# Substitutions in a nanobody against a DUF2442 protein

The target was a DUF2442 domain-containing protein from Pseudomonadota.

Target sequence: MEKILNIKPLEDYLIAVETSSVTGVFDVKPYLNFNVFKALKNKGYFNSVVATKYGIEWQNGQDFSSDTIIFDIKNQ

Starting nanobody: QVQLVESGGGLVQPGGSLRLSCAASGFISDILYMGWYRQAPGKQRELVARFFGDDYTKYADSVKGRFTISGDNAKNTVYLQMNSLKPEDTAVYYCNAMVYEGNRPFSDRLYWGQGTQVTVSS

Computed backbone of the complex, before any changes:
Amino acid sequence: MEKILNIKPLEDYLIAVETSSVTGVFDVKPYLNFNVFKALKNKGYFNSVVATKYGIEWQNGQDFSSDTIIFDIKNQ
Amino acid sequence: QVQLVESGGGLVQPGGSLRLSCAASGFISDILYMGWYRQAPGKQRELVARFFGDDYTKYADSVKGRFTISGDNAKNTVYLQMNSLKPEDTAVYYCNAMVYEGNRPFSDRLYWGQGTQVTVSS
């Protein structure tokens, strides 16, 4: 798994992501209709996202691995 | 824990059609999306089409208007109807699925099928 170097939450449920191989924008909108991700619709909570070594996470347990993020950036 | 099985590949003449199927089996939690990717010899694997569970659909520009992805949520199956096939569509076609399993450190898991060969040759 590639390391997450930097993230920045953006408008419209987008997250700017930098990894060792990819810099791009991860779009969270398609995931918001699933029950586990509905809390992310609150923009204050969405903006609380933090990077981990190999992914991103929110306080109440939502997470995405760097593999998913990179895959989505390359195929959005 | 999830297995993806592709079918429907083969040899076809230019202008022909094929229908690919991919069925997910095993212990299946929430499937967030399924999709089709392809890899031609000497090239990187590329997106063909992606199907989210709410019928949200994305296509590669090179296949728009010719390929149609569809799903049967009751069967955890995705289909790729490929029409007006061209020699440049020749590749191994891979199914994938993003599953949200709830297990840490990451709850998301990406599964791939074994691939099915599609050859378009006159």
């Amino acid at each position: 798994m590639e390391k997450i170097l930097n993230i920045k939450p953006l408008e419209d449920y987008l997250i700017a992501v930098e990894t060792s191989s990819v810099t791009g924008v991860f779009d969270v909108k398609p995931y918001l209709n699933f029950n586990v991700f509905k809390a992310l619709k609150n923009k204050g909570y969405f903006n609380s996202v933090v990077a981990t070594k190999y992914g991103i996470e929110w306080q109440n347990g939502q997470d995405f691995s760097s593999d998913t993020i990179i895959f989505d950036i390359k195929n959005q | 824990q999830v297995q993806l099985v592709e079918s429907g590949g083969g040899l076809v003449q230019p202008g022909g059609s094929l229908r690919l199927s991919c069925a997910a089996s095993g212990f299946i939690s929430d499937i967030l999306y399924m999709g089709w990717y392809r890899q031609a010899p000497g090239k990187q694997r590329e997106l063909v089409a992606r199907f989210f569970g709410d019928d949200y659909t994305k296509y590669a520009d090179s296949v728009k208007g010719r390929f149609t992805i569809s799903g049967d949520n009751a069967k955890n199956t995705v289909y790729l109807q490929m029409n007006s096939l061209k020699p440049e569509d020749t590749a191994v076609y891979y199914c994938n699925a993003m599953v949200y399993e709830g297990n840490r450190p990451f709850s998301d898991r990406l599964y791939w099928g074994q691939g099915t060969q599609v050859t378009v040759s006159s």

Numbering runs sequentially along each chain, without an antibody scheme. The site on the target comprised an aromatic patch (Y31, F34, F37), a strand segment (D63, F64, S65) and a helix face (T68, F71, D72). The nanobody met it through its three binding loops, CDR1 to CDR3, and nearby framework residues.

All structures and outcomes here were computed predictions, untested by experiment. Each variant was built from and compared with the reference, the best design at that point.

## 1. S107N

The CDR3 substitution S107N was predicted to be neutral. Asparagine kept serine's hydrogen bonds to target D63 and added one to the backbone of target G61. Binder R104 lost its own contacts with G61, so the changes may have cancelled.

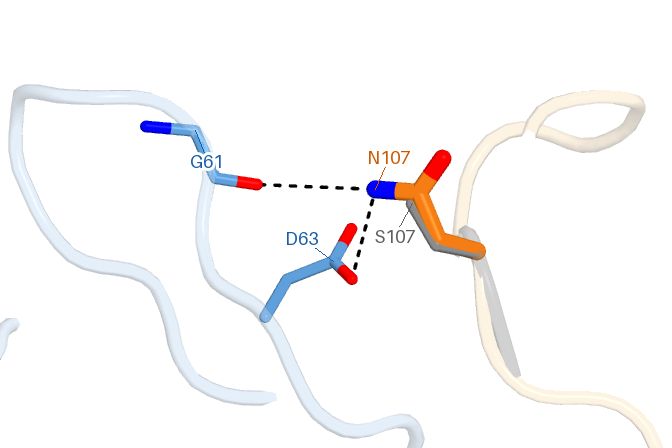
S107N with target G61 and D63, showing the old side chain in gray, the new in orange and target residues in blue. These views use one predicted model apiece and draw its polar contacts as dashes; the text goes by what most predictions agree on, which may be fewer bonds.

## 2. F52L

F52L, in CDR2, left the ranking about the same. Leucine lay against target P30 and Y31 as phenylalanine had, suggesting that this contact did not require a ring. Elsewhere, binder Y33 lost its hydrogen bond to target D72, while binder Y37 gained one to target N75.

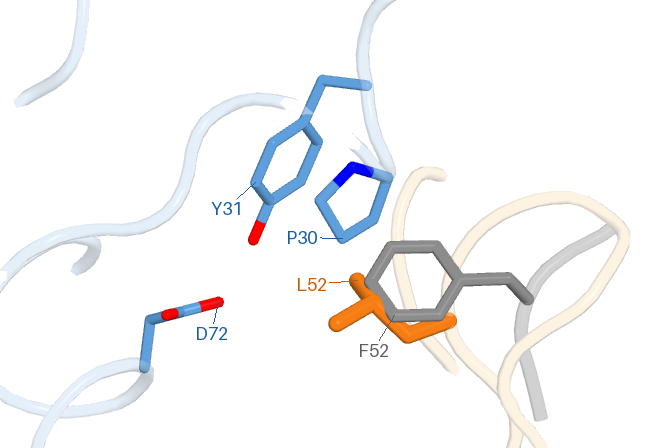
F52L with target P30, Y31 and D72.

## 3. F106M and D108R

Together, F106M and D108R in CDR3 ranked worse. In the reference, F106 covered a broad surface including target M1, Y54 and F64, and D108 hydrogen-bonded to target S65 and T68. The variant could not be placed reliably, and the loss could not be assigned to either substitution.

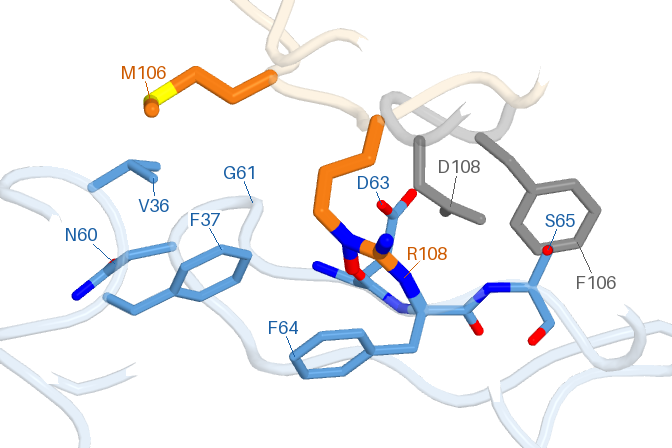
F106M and D108R with target F37, D63, F64 and S65.

## 4. R50G

Predicted affinity was essentially unchanged by R50G in CDR2. Glycine gave up the salt bridge to target D72, while binder N96 and M98 gained contacts with target F71 and Y31, respectively. The charge pair seemed dispensable, perhaps because this packing compensated.

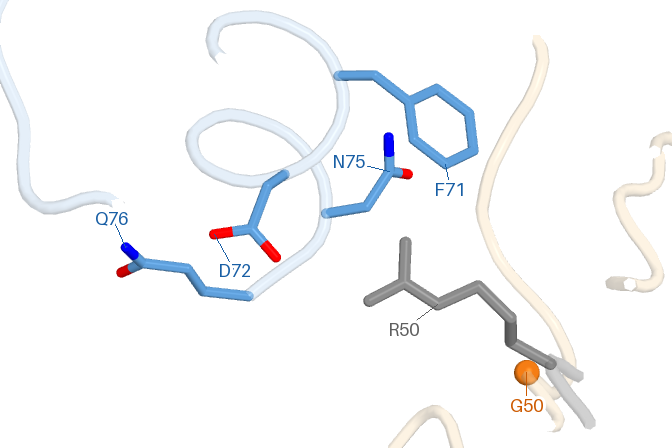
R50G with target F71, D72, N75 and Q76.

## 5. F52P

F52P was predicted to be deleterious. No dependable binding geometry emerged to show what became of the contact with target P30 and Y31. Since leucine was tolerated here, proline's constrained backbone and missing amide hydrogen may have disturbed CDR2.

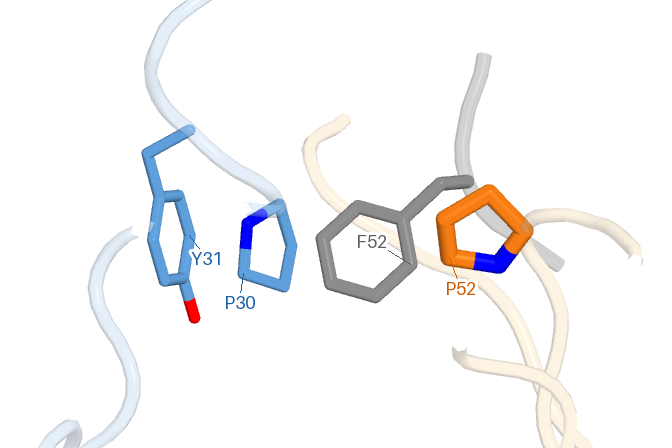
F52P with target P30 and Y31.

## 6. R50D and Y100D

With R50D in CDR2 and Y100D in CDR3, the modelled interaction got weaker, and its geometry was uncertain. Aspartate at 50 could repel target D72, the former salt-bridge partner. At 100, it replaced a ring resting on target V36 and F37 with a charge ill suited to nonpolar neighbours. Either or both could have caused the loss.

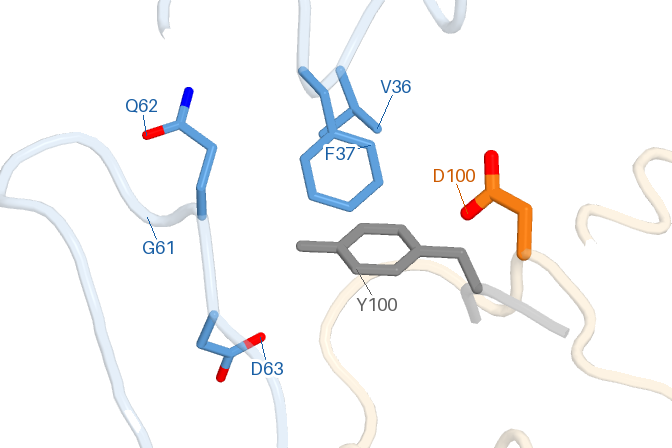
Y100D laid onto the reference pose, with target V36, F37 and D63.

## 7. D108S

D108S alone gave a predicted loss. The CDR3 aspartate had hydrogen-bonded to target S65 and T68, despite lying near the like charge of target D63. Serine may have been too short to hold this part of the site, though the model was too uncertain to show it.

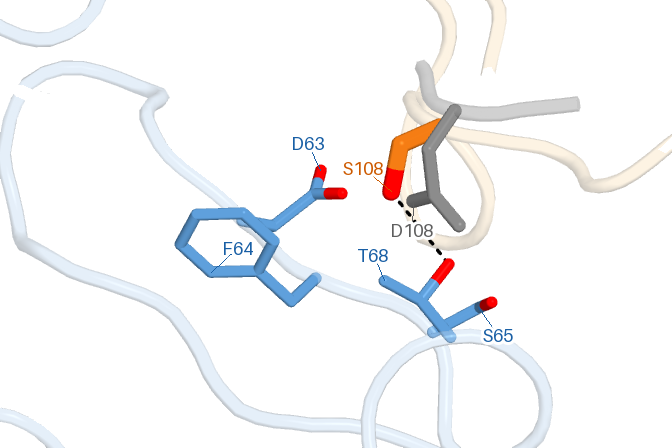
D108S with target D63, F64, S65 and T68.

## 8. S107I

Predicted affinity was lower with S107I, and the nanobody had no well-defined placement. Serine and asparagine had both hydrogen-bonded to target D63 from this CDR3 position. Isoleucine's branched, nonpolar side chain cannot do so, which suggested a need for a polar group beside that carboxylate.

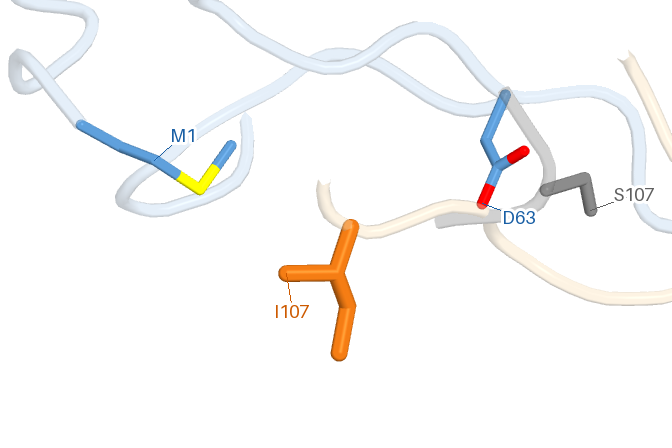
S107I laid onto the reference pose, with target M1 and D63.

## 9. G53L and D108S

The variant pairing G53L in CDR2 with D108S ranked worse and gave no trustworthy complex. Binder G53 had made no consistent target contact. D108S was already unfavourable alone, so the effect of leucine remained unknown.

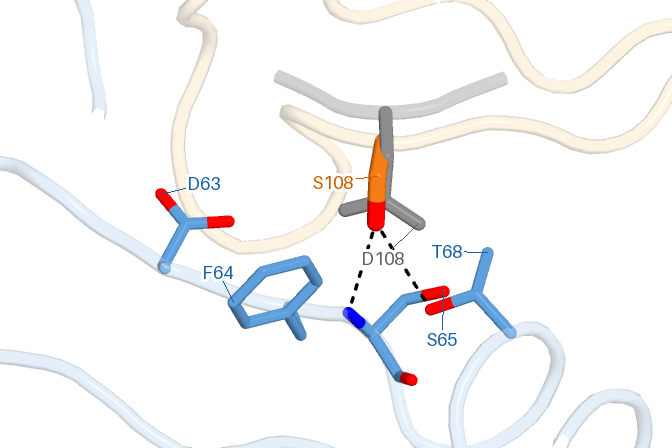
D108S from the double variant, with target D63, S65 and T68.

## 10. D108M

D108M ranked level with the reference. Methionine gave up the hydrogen bonds to target S65 and T68 and settled against target Y31, F37 and F64, while binder R104 lost contact with target G61. Nonpolar packing apparently could replace polar anchoring here, an option the small serine lacked.

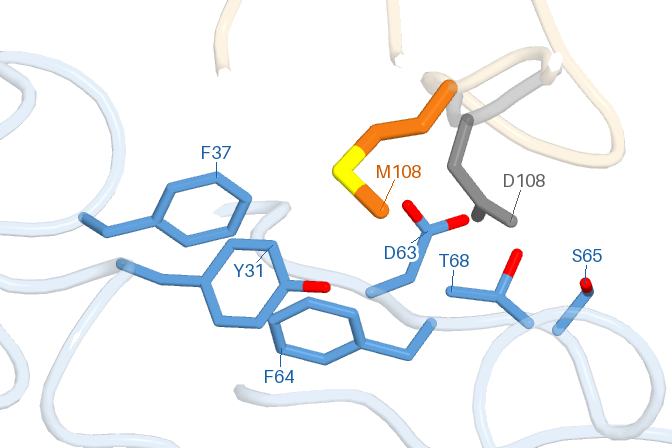
D108M with target Y31, F37, F64, S65 and T68.

## 11. P105R and D108R

Combining P105R and D108R in CDR3 was predicted to be deleterious, and the new contacts could not be established. Binder P105 had only grazed target D63 but may have shaped the loop. Both variants carrying D108R lost ground despite the nearby negative charge, although neither isolated that substitution.

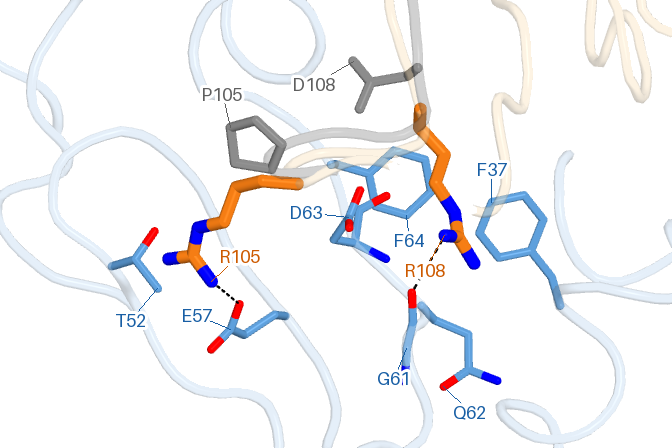
P105R and D108R with target F37, E57, D63 and F64.

## 12. R104H and F106I

The CDR3 pair R104H and F106I brought neither a predicted gain nor a loss. Histidine traded arginine's contacts with target G61 for hydrogen bonds to target E57 and D63. Isoleucine kept target M1, Y54 and S65 but no longer reached G55, D63 or F64. The new polar contacts may have offset the smaller footprint, and the starting design remained the reference.

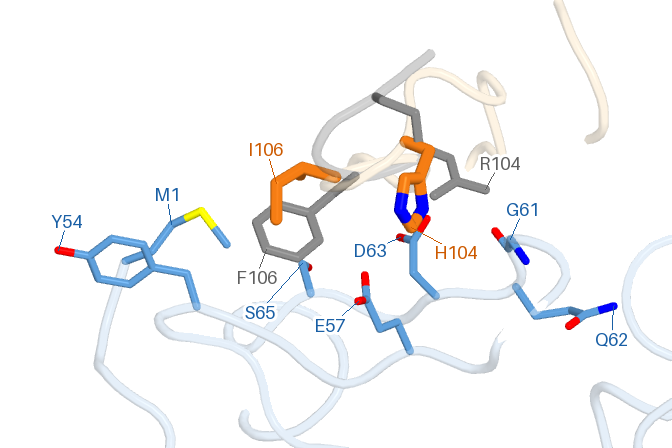
R104H and F106I with target M1, Y54, E57, D63 and S65.

## 13. D30L

D30L, in CDR1, was predicted to be beneficial and was carried forward. Aspartate had made no lasting contact with the target, whereas leucine rested against target F34. The gain probably came from extending nonpolar coverage of the aromatic patch that binder L32 already engaged.

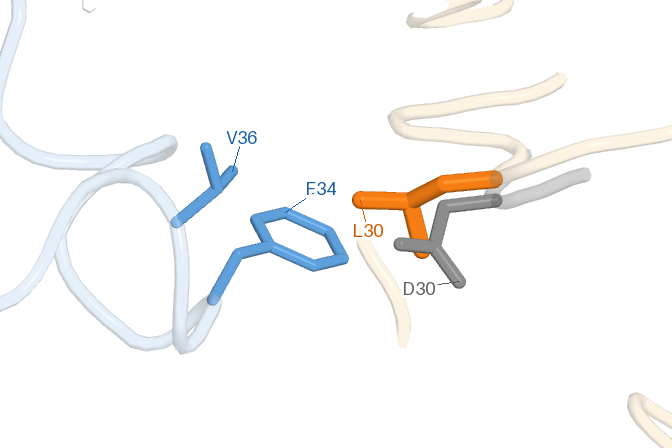
D30L with target F34 and V36.

## 14. L110I

Adding L110I in CDR3 made the modelled interaction stronger, and this variant became the reference. Both isomers touched target F71, but binder M98 now also reached target Y31 and F64. Isoleucine branches closer to the backbone and may have helped indirectly by adjusting the loop's packing.

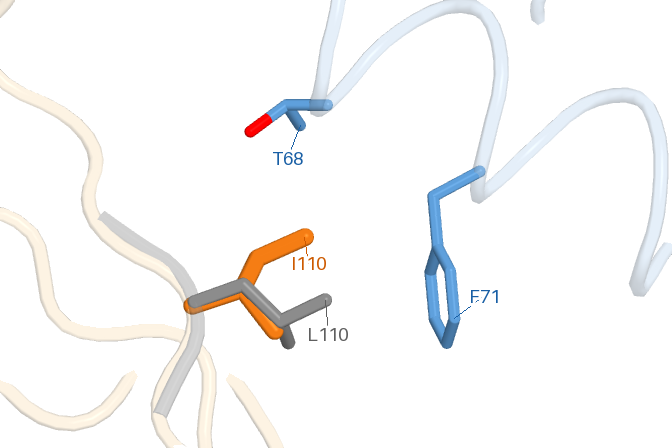
L110I with target T68 and F71.

## 15. M98L and E101D

M98L and E101D, both in CDR3, produced a large predicted gain and were kept. Leucine retained methionine's contacts with target Y31 and T68 but not F64, and neither acidic residue at 101 engaged the target steadily. Binder R104 gained a hydrogen bond to the backbone of target G61.

These contacts did not explain the size of the gain. Less flexible side chains might have steadied the loop, but neither substitution was tested alone.

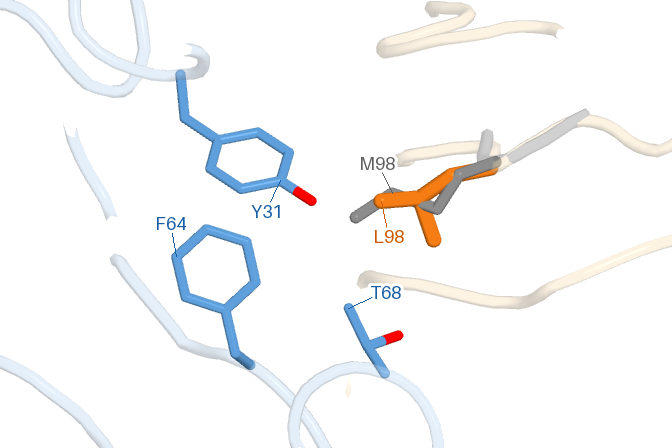
M98L with target Y31, F64 and T68.

## 16. I31N

With I31N in CDR1, the design ranked far worse, and the substitution was dropped. Isoleucine had only brushed target F34, yet the variant could not be positioned with confidence. So light a contact hardly accounted for the loss, and I31 may instead have supported the loop presenting binder L30 and L32.

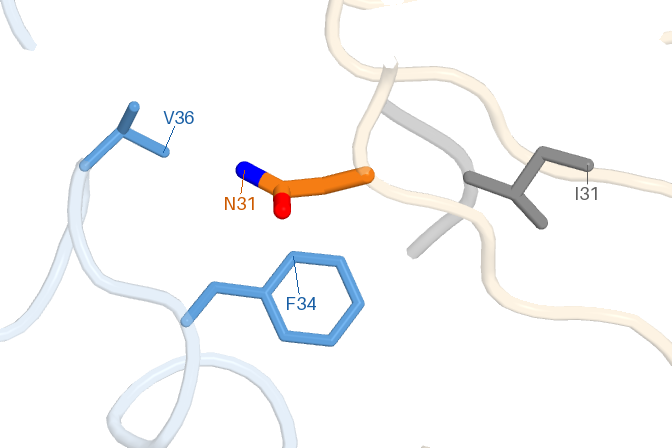
I31N with target F34 and V36.

## Final design

The best design was variant 15, carrying D30L, M98L, E101D and L110I. It ranked far better than the start, and its interface was predicted with confidence.

Final sequence: QVQLVESGGGLVQPGGSLRLSCAASGFISLILYMGWYRQAPGKQRELVARFFGDDYTKYADSVKGRFTISGDNAKNTVYLQMNSLKPEDTAVYYCNALVYDGNRPFSDRIYWGQGTQVTVSS

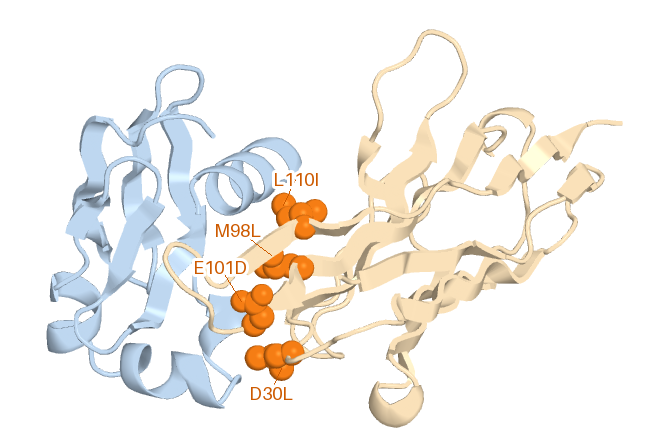
The final complex, with the target in pale blue, the binder in pale orange and side chains that differ from the start as orange spheres.

## What this target wants from a binder

The predictions favoured nonpolar coverage of the target's aromatic residues. Binder L30, L32, F52, L98 and Y100 shared the patch formed by target Y31, F34 and F37, while binder Y33, Y37, I110 and W112 gathered around target F71. L98 was favoured in combination with D101. Leucine also served at 52, and the salt bridge from binder R50 appeared optional.

Along the target strand, the models favoured a hydrophobic residue at binder position 106 and hydrogen-bonding side chains at 104 and 107, facing target D63. Position 108 accepted either aspartate for hydrogen bonds or methionine for packing.

The predictions argued against asparagine at binder position 31 most strongly, and also against proline at 52, isoleucine at 107 and serine at 108. Arginine at 108 and aspartates at 50 and 100 were disfavoured only in double variants, making those warnings less certain.